# Substitutions in a minibinder against a type III secretion chaperone

The binder covers a surface of a Succinimonas type III secretion system chaperone made up of an exposed strand, the loops around it and one face of a helix. This surface offers backbone hydrogen-bonding groups, nonpolar side chains and several acidic residues. All structures and binding outcomes here are predicted by a model, and none is measured experimentally.

Target sequence: MLTLEKTNELLKAVGDQTLELDENNCCEIGLTDGDLIINVRFVPEDGRLLIAAVIGEIPDSSPMAALHLLGELMKANFMWDVTSGNTLSMADDTRIVLQSCYTDASEKPFSEFLLNYAESCEYLTAWYADLRNEVLQNFTEEEELNEDDVYVPDDDEEPEEYSLENAGADLKGQMLLA

Starting binder, 78 residues: SNYKDAKFVTVKDKNGKPVLLIWGGEEQVVYVDKESGKVKTAPAASLSPEQIEEIKKNSVEVYLLKEDENGKPELKPL

Predicted complex (target, then binder):
């Protein structure tokens, strides 16, 4: 079982001796290529690290598109091959999250685990973005005859910026409840 | 893995909290945004001089992330 002290040793080994868990037993790790944030939480009760990153979001404009995407996400989890041993899930909102876990029983050093996880995040983010665009295009085209149901980006508005970095910030709060 | 040559880089945010970055080796402009206080990055090759000046105007700190002569990550004030 990992301890808090051992966990901080793992973080310092990758973080130039300055990185450690915050007051909530959490840490954030950024990827320079894609604005992705890896959220880490130490669970003292289980002696393990929970790892999570937002790789996308389920659309709310078409229930049929959402159903198809959820189905594809479940298929992608099959036998953990496409996910490289990690798990795709949906947070308690519409965010799609790649989850993983690290323990003292893990065969790989923590640094190698993080790099493999980051690679999986990058791959799955790109894969899901392409899938989402394709599915939305197909169902939006079938729904054009119902003008009231057509999804359009809001015109003349300044939406709150959505980025993987901003989306990941609230995920840390949800990980604390797990 | 495709990330076996990636490197870890630590940068402090506006509040002095260390932030770990996983870096694939392409030169980055790394900056601490004044408004959000967060560490952000952009490929240096993707930025015009005007964009870099705007980043400098809106940031507490700005660095160029590149490899030094020994292949190690170096954050050089920009």
């Amino acid at each position: 079982m990992l301890t808090l002290e051992k966990t901080n040793e793992l973080l310092k080994a990758v973080g130039d001796q300055t990185l450690e868990l915050d007051e909530n037993n959490c840490c954030e790790i950024g990827l320079t290529d894609g604005d992705l944030i890896i959220n880490v939480r130490f669970v003292p009760e289980d002696g393990r690290l929970l790892i999570a990153a937002v790789i996308g979001e389920i659309p709310d404009s078409s229930p049929m598109a959402a159903l198809h995407l959820l189905g594809e996400l479940m298929k992608a989890n099959f036998m953990w091959d496409v996910t490289s041993g990690n798990t795709l899930s949906m947070a308690d909102d519409t965010r799609i999250v790649l989850q993983s876990c690290y323990t003292d029983a893990s065969e790989k050093p923590f640094s190698e685990f993080l790099l493999n996880y980051a690679e999986s995040c990058e791959y799955l983010t790109a894969w899901y973005a392409d899938l989402r665009n394709e599915v939305l295009q197909n169902f939006t085209e079938e729904e054009e005859l119902n003008e009231d149901d057509v999804y359009v980006p809001d015109d003349d508005e300044e939406p709150e910026e959505y980025s993987l970095e901003n989306a990941g910030a609230d995920l840390k709060g949800q990980m604390l409840l797990a | 893995s495709n990330y076996k040559d990636a490197k870890f880089v630590t940068v402090k945010d506006k509040n002095g909290k260390p932030v770990l970055l996983i870096w694939g080796g392409e030169e980055q402009v790394v900056y601490v945004d004044k408004e959000s206080g967060k560490v952000k990055t952009a490929p240096a090759a993707s930025l015009s001089p005007e964009q870099i000046e705007e980043i400098k105007k809106n940031s507490v700190e700005v660095y160029l992330l590149k490899e030094d002569e020994n292949g190690k990550p170096e954050l050089k004030p920009l």

Each variant is made from, and compared with, the best design so far, called the reference. Substitutions always refer to the binder.

Variant 1. F8H/L20F gives a far poorer predicted binder, which the model cannot place with confidence. In the reference, Phe8 on the first strand lies against target Val14, Ser111, Leu114 and Leu115. Leu20 on the second strand touches target Val14, Leu19 and Ile29 and pairs its backbone with Gly30. Polar histidine may suit this largely nonpolar patch badly, or the new phenylalanine may crowd it.

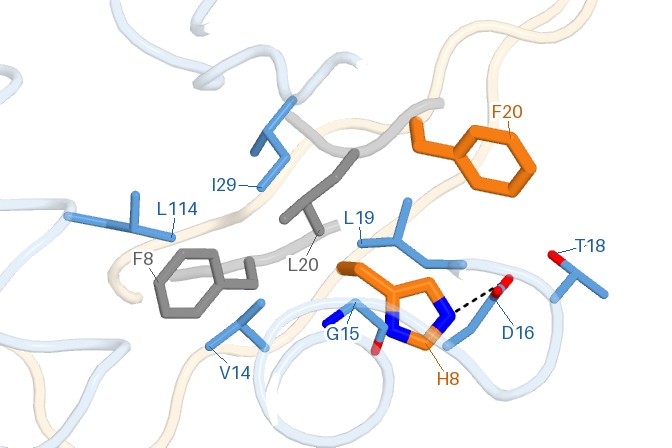
F8H/L20F near target Val14, Leu19, Ile29 and Leu114, with old side chains gray, new ones orange and target residues blue. In every panel, a dashed line is a polar contact in that particular model; the discussion ignores those that don't recur across predictions.

Variant 2. F8P/L20I is greatly inferior by the score, again without a reliable binding mode. Proline lacks the amide hydrogen used in strand pairing and has much less reach than phenylalanine, while isoleucine branches closer to the backbone than leucine. Either could disturb the same patch.

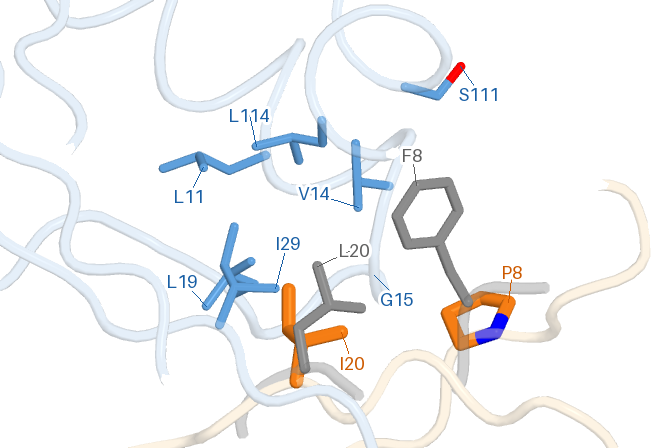
F8P/L20I with target Val14, Leu19, Ile29, Ser111 and Leu114.

Variant 3. Y3W/K17M is much less likely to bind, by the model. Tyr3, in the N-terminal loop, rests on target helix residues Leu115, Ala118, Glu119 and Glu122 and hydrogen-bonds to Glu122. Tryptophan keeps only Leu115, perhaps because its larger ring fits poorly. On the second strand, Met17 exchanges lysine's salt bridge to target Asp22 for contact with Ile37, and the binder shifts position.

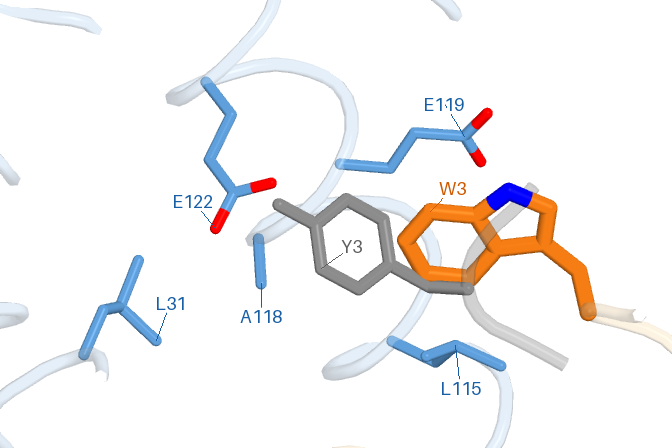
Y3W beside target Leu115, Ala118, Glu119 and Glu122.

Variant 4. L20K/I22T is far inferior by the score and has no dependable placement. Ile22, also on the second strand, ordinarily packs against target Ile29, Leu31 and Leu115. Shrinking it to a polar threonine while putting a charge at position 20 probably undermines the nonpolar center of the interface.

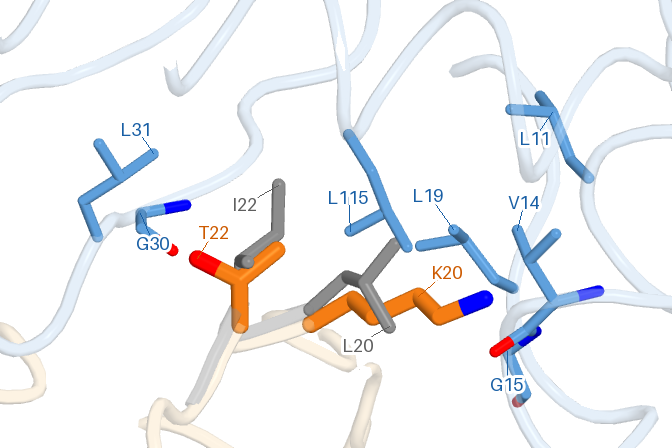
L20K/I22T laid onto the earlier design's pose, with target Val14, Leu19, Leu31 and Leu115.

Variant 5. S1G/K17R yields a much poorer predicted binder. Neither serine nor glycine at the N-terminus holds a steady contact. Arg17 forms salt bridges with target Glu28 and Glu165 in place of lysine's bridge to Asp22. These contacts look favorable and do not explain the decline.

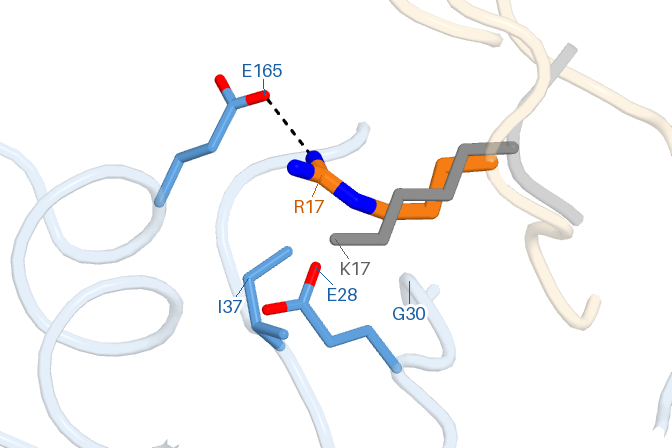
K17R with target Glu28 and Glu165, the old binder laid onto the new pose.

Variant 6. S1R/K38I is superior by the score and becomes the reference. Where serine had no steady partner, Arg1 packs against target Leu31, forms a salt bridge with Glu122 and hydrogen-bonds to the backbone of Thr32 and Asp33. On the fourth strand, Lys38 only grazed the target, and isoleucine makes no lasting contact. The arginine is the likelier contributor, since its long, charged side chain links the target's loop and helix.

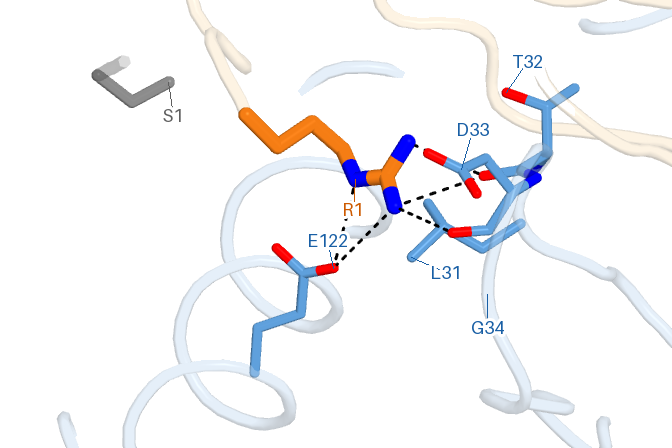
S1R with target Leu31, Thr32, Asp33 and Glu122, the old binder laid onto the new pose.

Variant 7. L20F/L21M is less likely to bind, by the model. Phe20 retains target Leu19, Ile29 and the backbone bond to Gly30, but trades Val14 for Glu20. Met21 touches target Gly30 and Thr32 as leucine did. Binder Arg1, Thr10 and Pro18 each lose a packing contact, suggesting a less snug fit. Because the complex still forms with Phe20, His8 becomes the stronger suspect in variant 1.

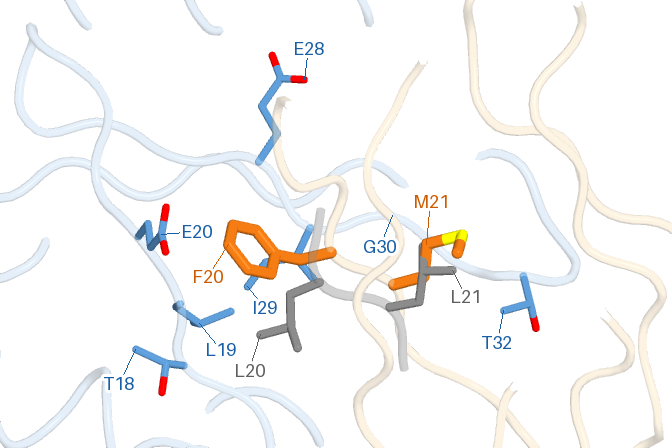
L20F/L21M with target Leu19, Glu20, Ile29, Gly30 and Thr32.

Variant 8. F8L/L21I/I38K/K72N is a better predicted binder, and all four substitutions are carried forward. Leu8 reaches the same target residues as phenylalanine, so an aromatic ring appears unnecessary. Ile21 only brushes target Thr32, the restored Lys38 grazes Glu165, and position 72 stays clear of the interface. The binder also shifts along the target strand: its Pro18 now pairs with target Gly30, and its Leu20 with both Gly30 and Thr32. This arrangement may help, but no single substitution can be credited.

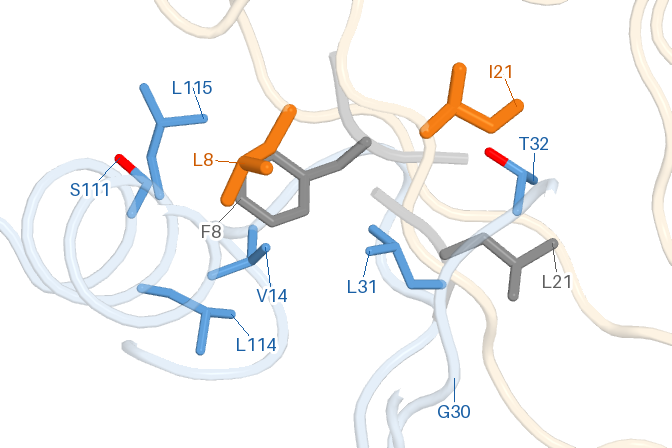
F8L/L21I with target Val14, Thr32, Ser111, Leu114 and Leu115.

Variant 9. L8K/P18V/L20M/V39H is greatly inferior by the score, and the model finds no convincing complex. All four original residues touch the target: Leu8 at the Val14 patch, Pro18 at Leu19 and Ile29, Leu20 at Ile29 and Leu114, and Val39 at Thr32. Burying lysine in the nonpolar patch is a plausible cause, though the other changes may contribute.

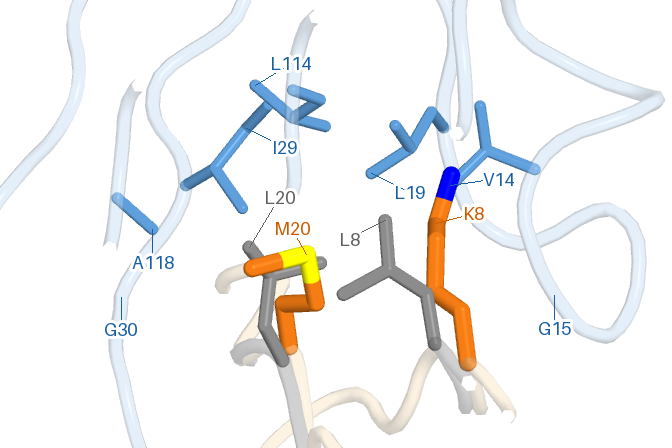
L8K/L20M laid onto the earlier design's pose, with target Val14, Ile29 and Leu114.

Variant 10. V9T/T41Q is more likely to bind, by the model, and replaces the reference. Position 9 on the first strand remains marginal. On the fourth strand, Thr41 scarcely reached target Asp33, whereas the longer glutamine packs against and hydrogen-bonds to Thr32, and its backbone bonds to Asp33. Binder Lys38 gains a salt bridge to target Asp35, and binder Val39 a backbone bond to Asp33. A firmer hold on this polar loop probably outweighs a few contacts lost elsewhere.

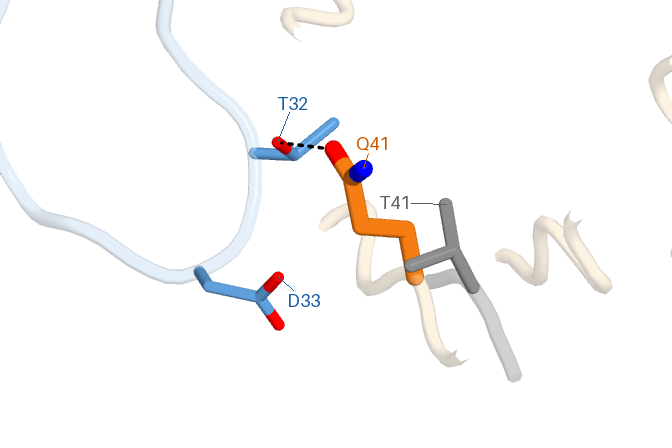
T41Q beside target Thr32 and Asp33.

Variant 11. R1K/K17R produces a far poorer predicted binder. Lys1 keeps the positive charge but only skims target Glu122, losing arginine's salt bridge, its packing on Leu31 and its hydrogen bonds to Thr32. This suggests that the guanidinium group matters beyond its charge. However, Arg17, again bridging target Glu28 and Glu165, also accompanied the large decline in variant 5 and may share responsibility.

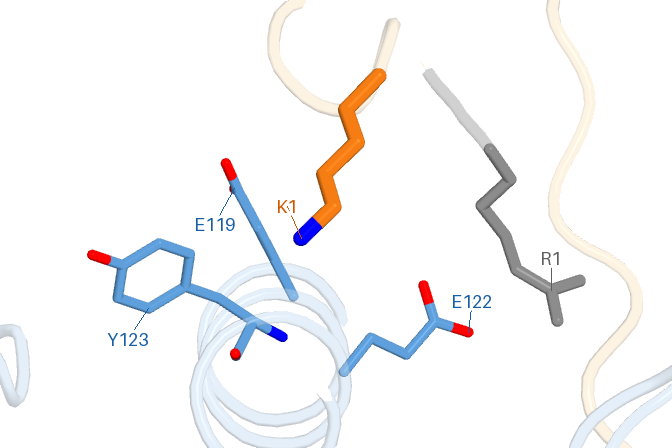
R1K with target Glu119, Glu122 and Tyr123, the old binder laid onto the new pose.

Variant 12. Y3R/K38R is much less likely to bind, by the model. Arg3 forms a salt bridge with target Glu119 but gives up tyrosine's broad contact with the helix, and binder Arg1 loses target Leu31 and Thr32. Arg38 keeps the bridge to target Asp35 and adds one to Glu165. The extra ion pairs apparently cannot replace the packing of the ring.

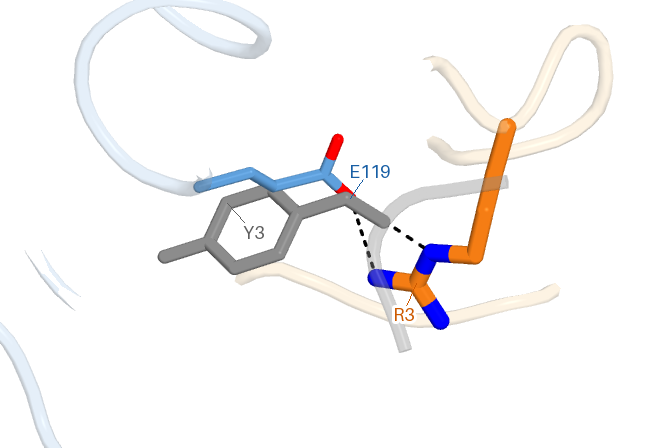
Y3R with target Glu119, the old binder laid onto the new pose.

Variant 13. T10A/V19S is about level by the score, so the reference stays. On the first strand, Ala10 keeps contact with target Thr18 but loses threonine's hold on Val14, Asp16 and Leu19. On the second, Ser19 only brushes target Gly30, Leu31 and Thr32, where valine packed. These side chains seem dispensable, although new contacts from binder Leu8 and Lys40 may compensate.

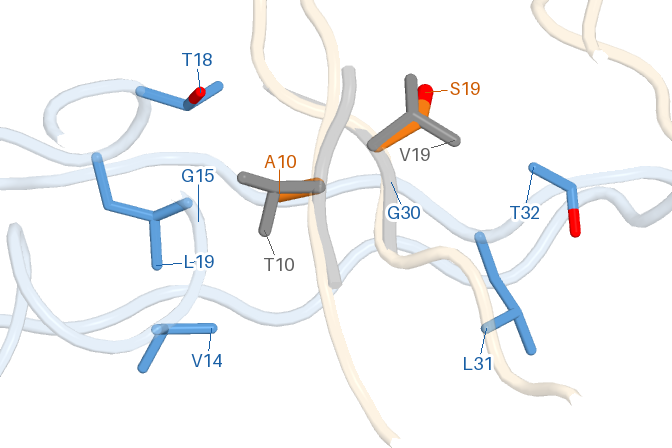
T10A/V19S with target Val14, Thr18, Leu19, Gly30, Leu31 and Thr32.

Variant 14. Y3F/T10N/K38E/K40Y is inferior by the score. Phe3 preserves the packing on the target helix but has no hydroxyl to bond with Glu122. Glu38 loses the salt bridge to target Asp35 and brings a negative charge toward an acidic loop. Asn10 hydrogen-bonds to target Val14, Asp16 and Thr18, and Tyr40 settles against Asp33, but these contacts seem not to offset the losses.

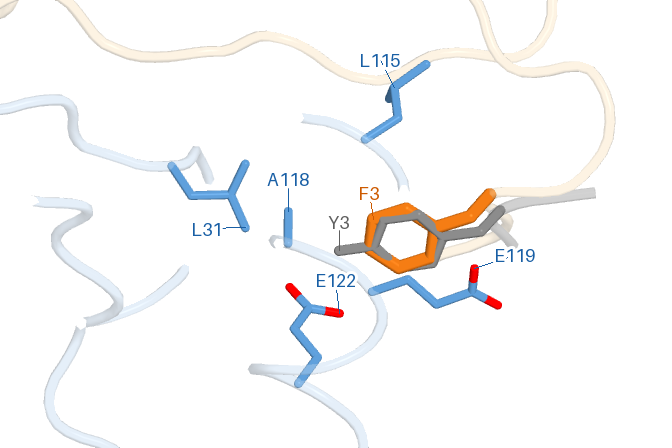
Y3F beside target Leu115, Ala118, Glu119 and Glu122.

Variant 15. R1Y/Y3F is a much poorer predicted binder. Tyr1 loses all of arginine's contacts and merely grazes target Ser84. Phe3 moves to target Asn116 and Glu119, and binder Leu20 loses its backbone bond to Thr32. Since Phe3 stayed in place in variant 14, Arg1 may help hold the whole N-terminal loop in position.

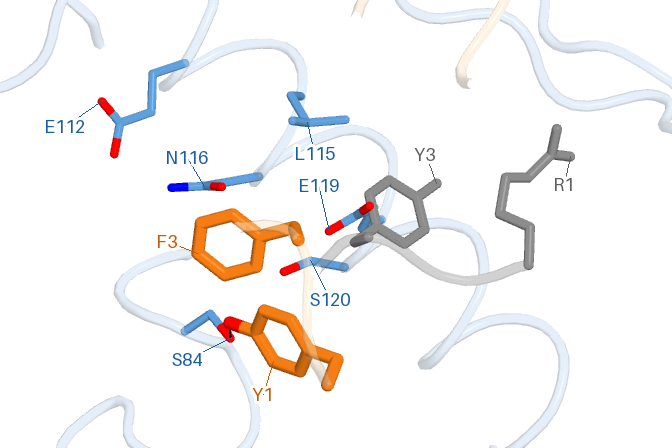
R1Y/Y3F with target Ser84, Asn116 and Glu119, the old binder laid onto the new pose.

The best design overall is variant 10, which carries S1R/F8L/V9T/L21I/T41Q/K72N, with position 38 returned to lysine. It has a confidently modelled interface and is a far better predicted binder than the starting design.

Final binder: RNYKDAKLTTVKDKNGKPVLIIWGGEEQVVYVDKESGKVKQAPAASLSPEQIEEIKKNSVEVYLLKEDENGNPELKPL

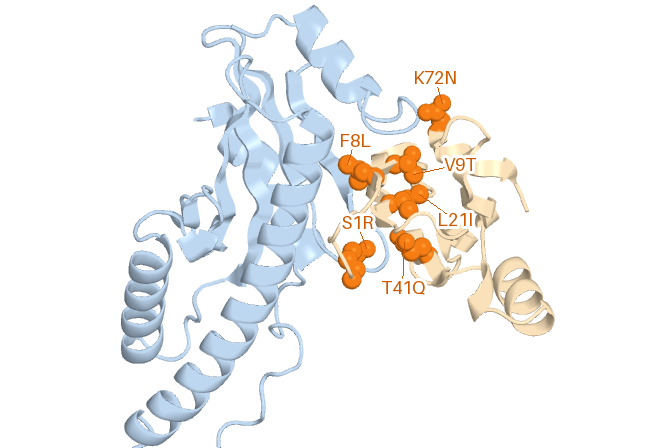
The final complex, with the target pale blue, the binder pale orange and side chains that differ from the start as orange spheres.

The predictions favor a binder whose second strand pairs with the target backbone at Gly30 and Thr32, supported by nonpolar side chains. Leucine at binder position 8 covers target Val14, while binder Leu20 and Ile22 cover target Ile29, Leu31, Leu114 and Leu115. At the target helix, the model prefers arginine at position 1 and tyrosine at position 3, both engaging Glu122. The target loop from Thr32 to Asp35 is well matched by binder Gln41, Lys38 and the backbone of Val39. Positions 10 and 19 appear to tolerate smaller residues.

Although no substitution is tested alone, the predictions argue against polar residues or proline at position 8, charge at 20, threonine at 22, arginine at 17, an acid at 38, and replacement of Arg1 or Tyr3. On this surface, they do not favor extra salt bridges at the expense of close packing.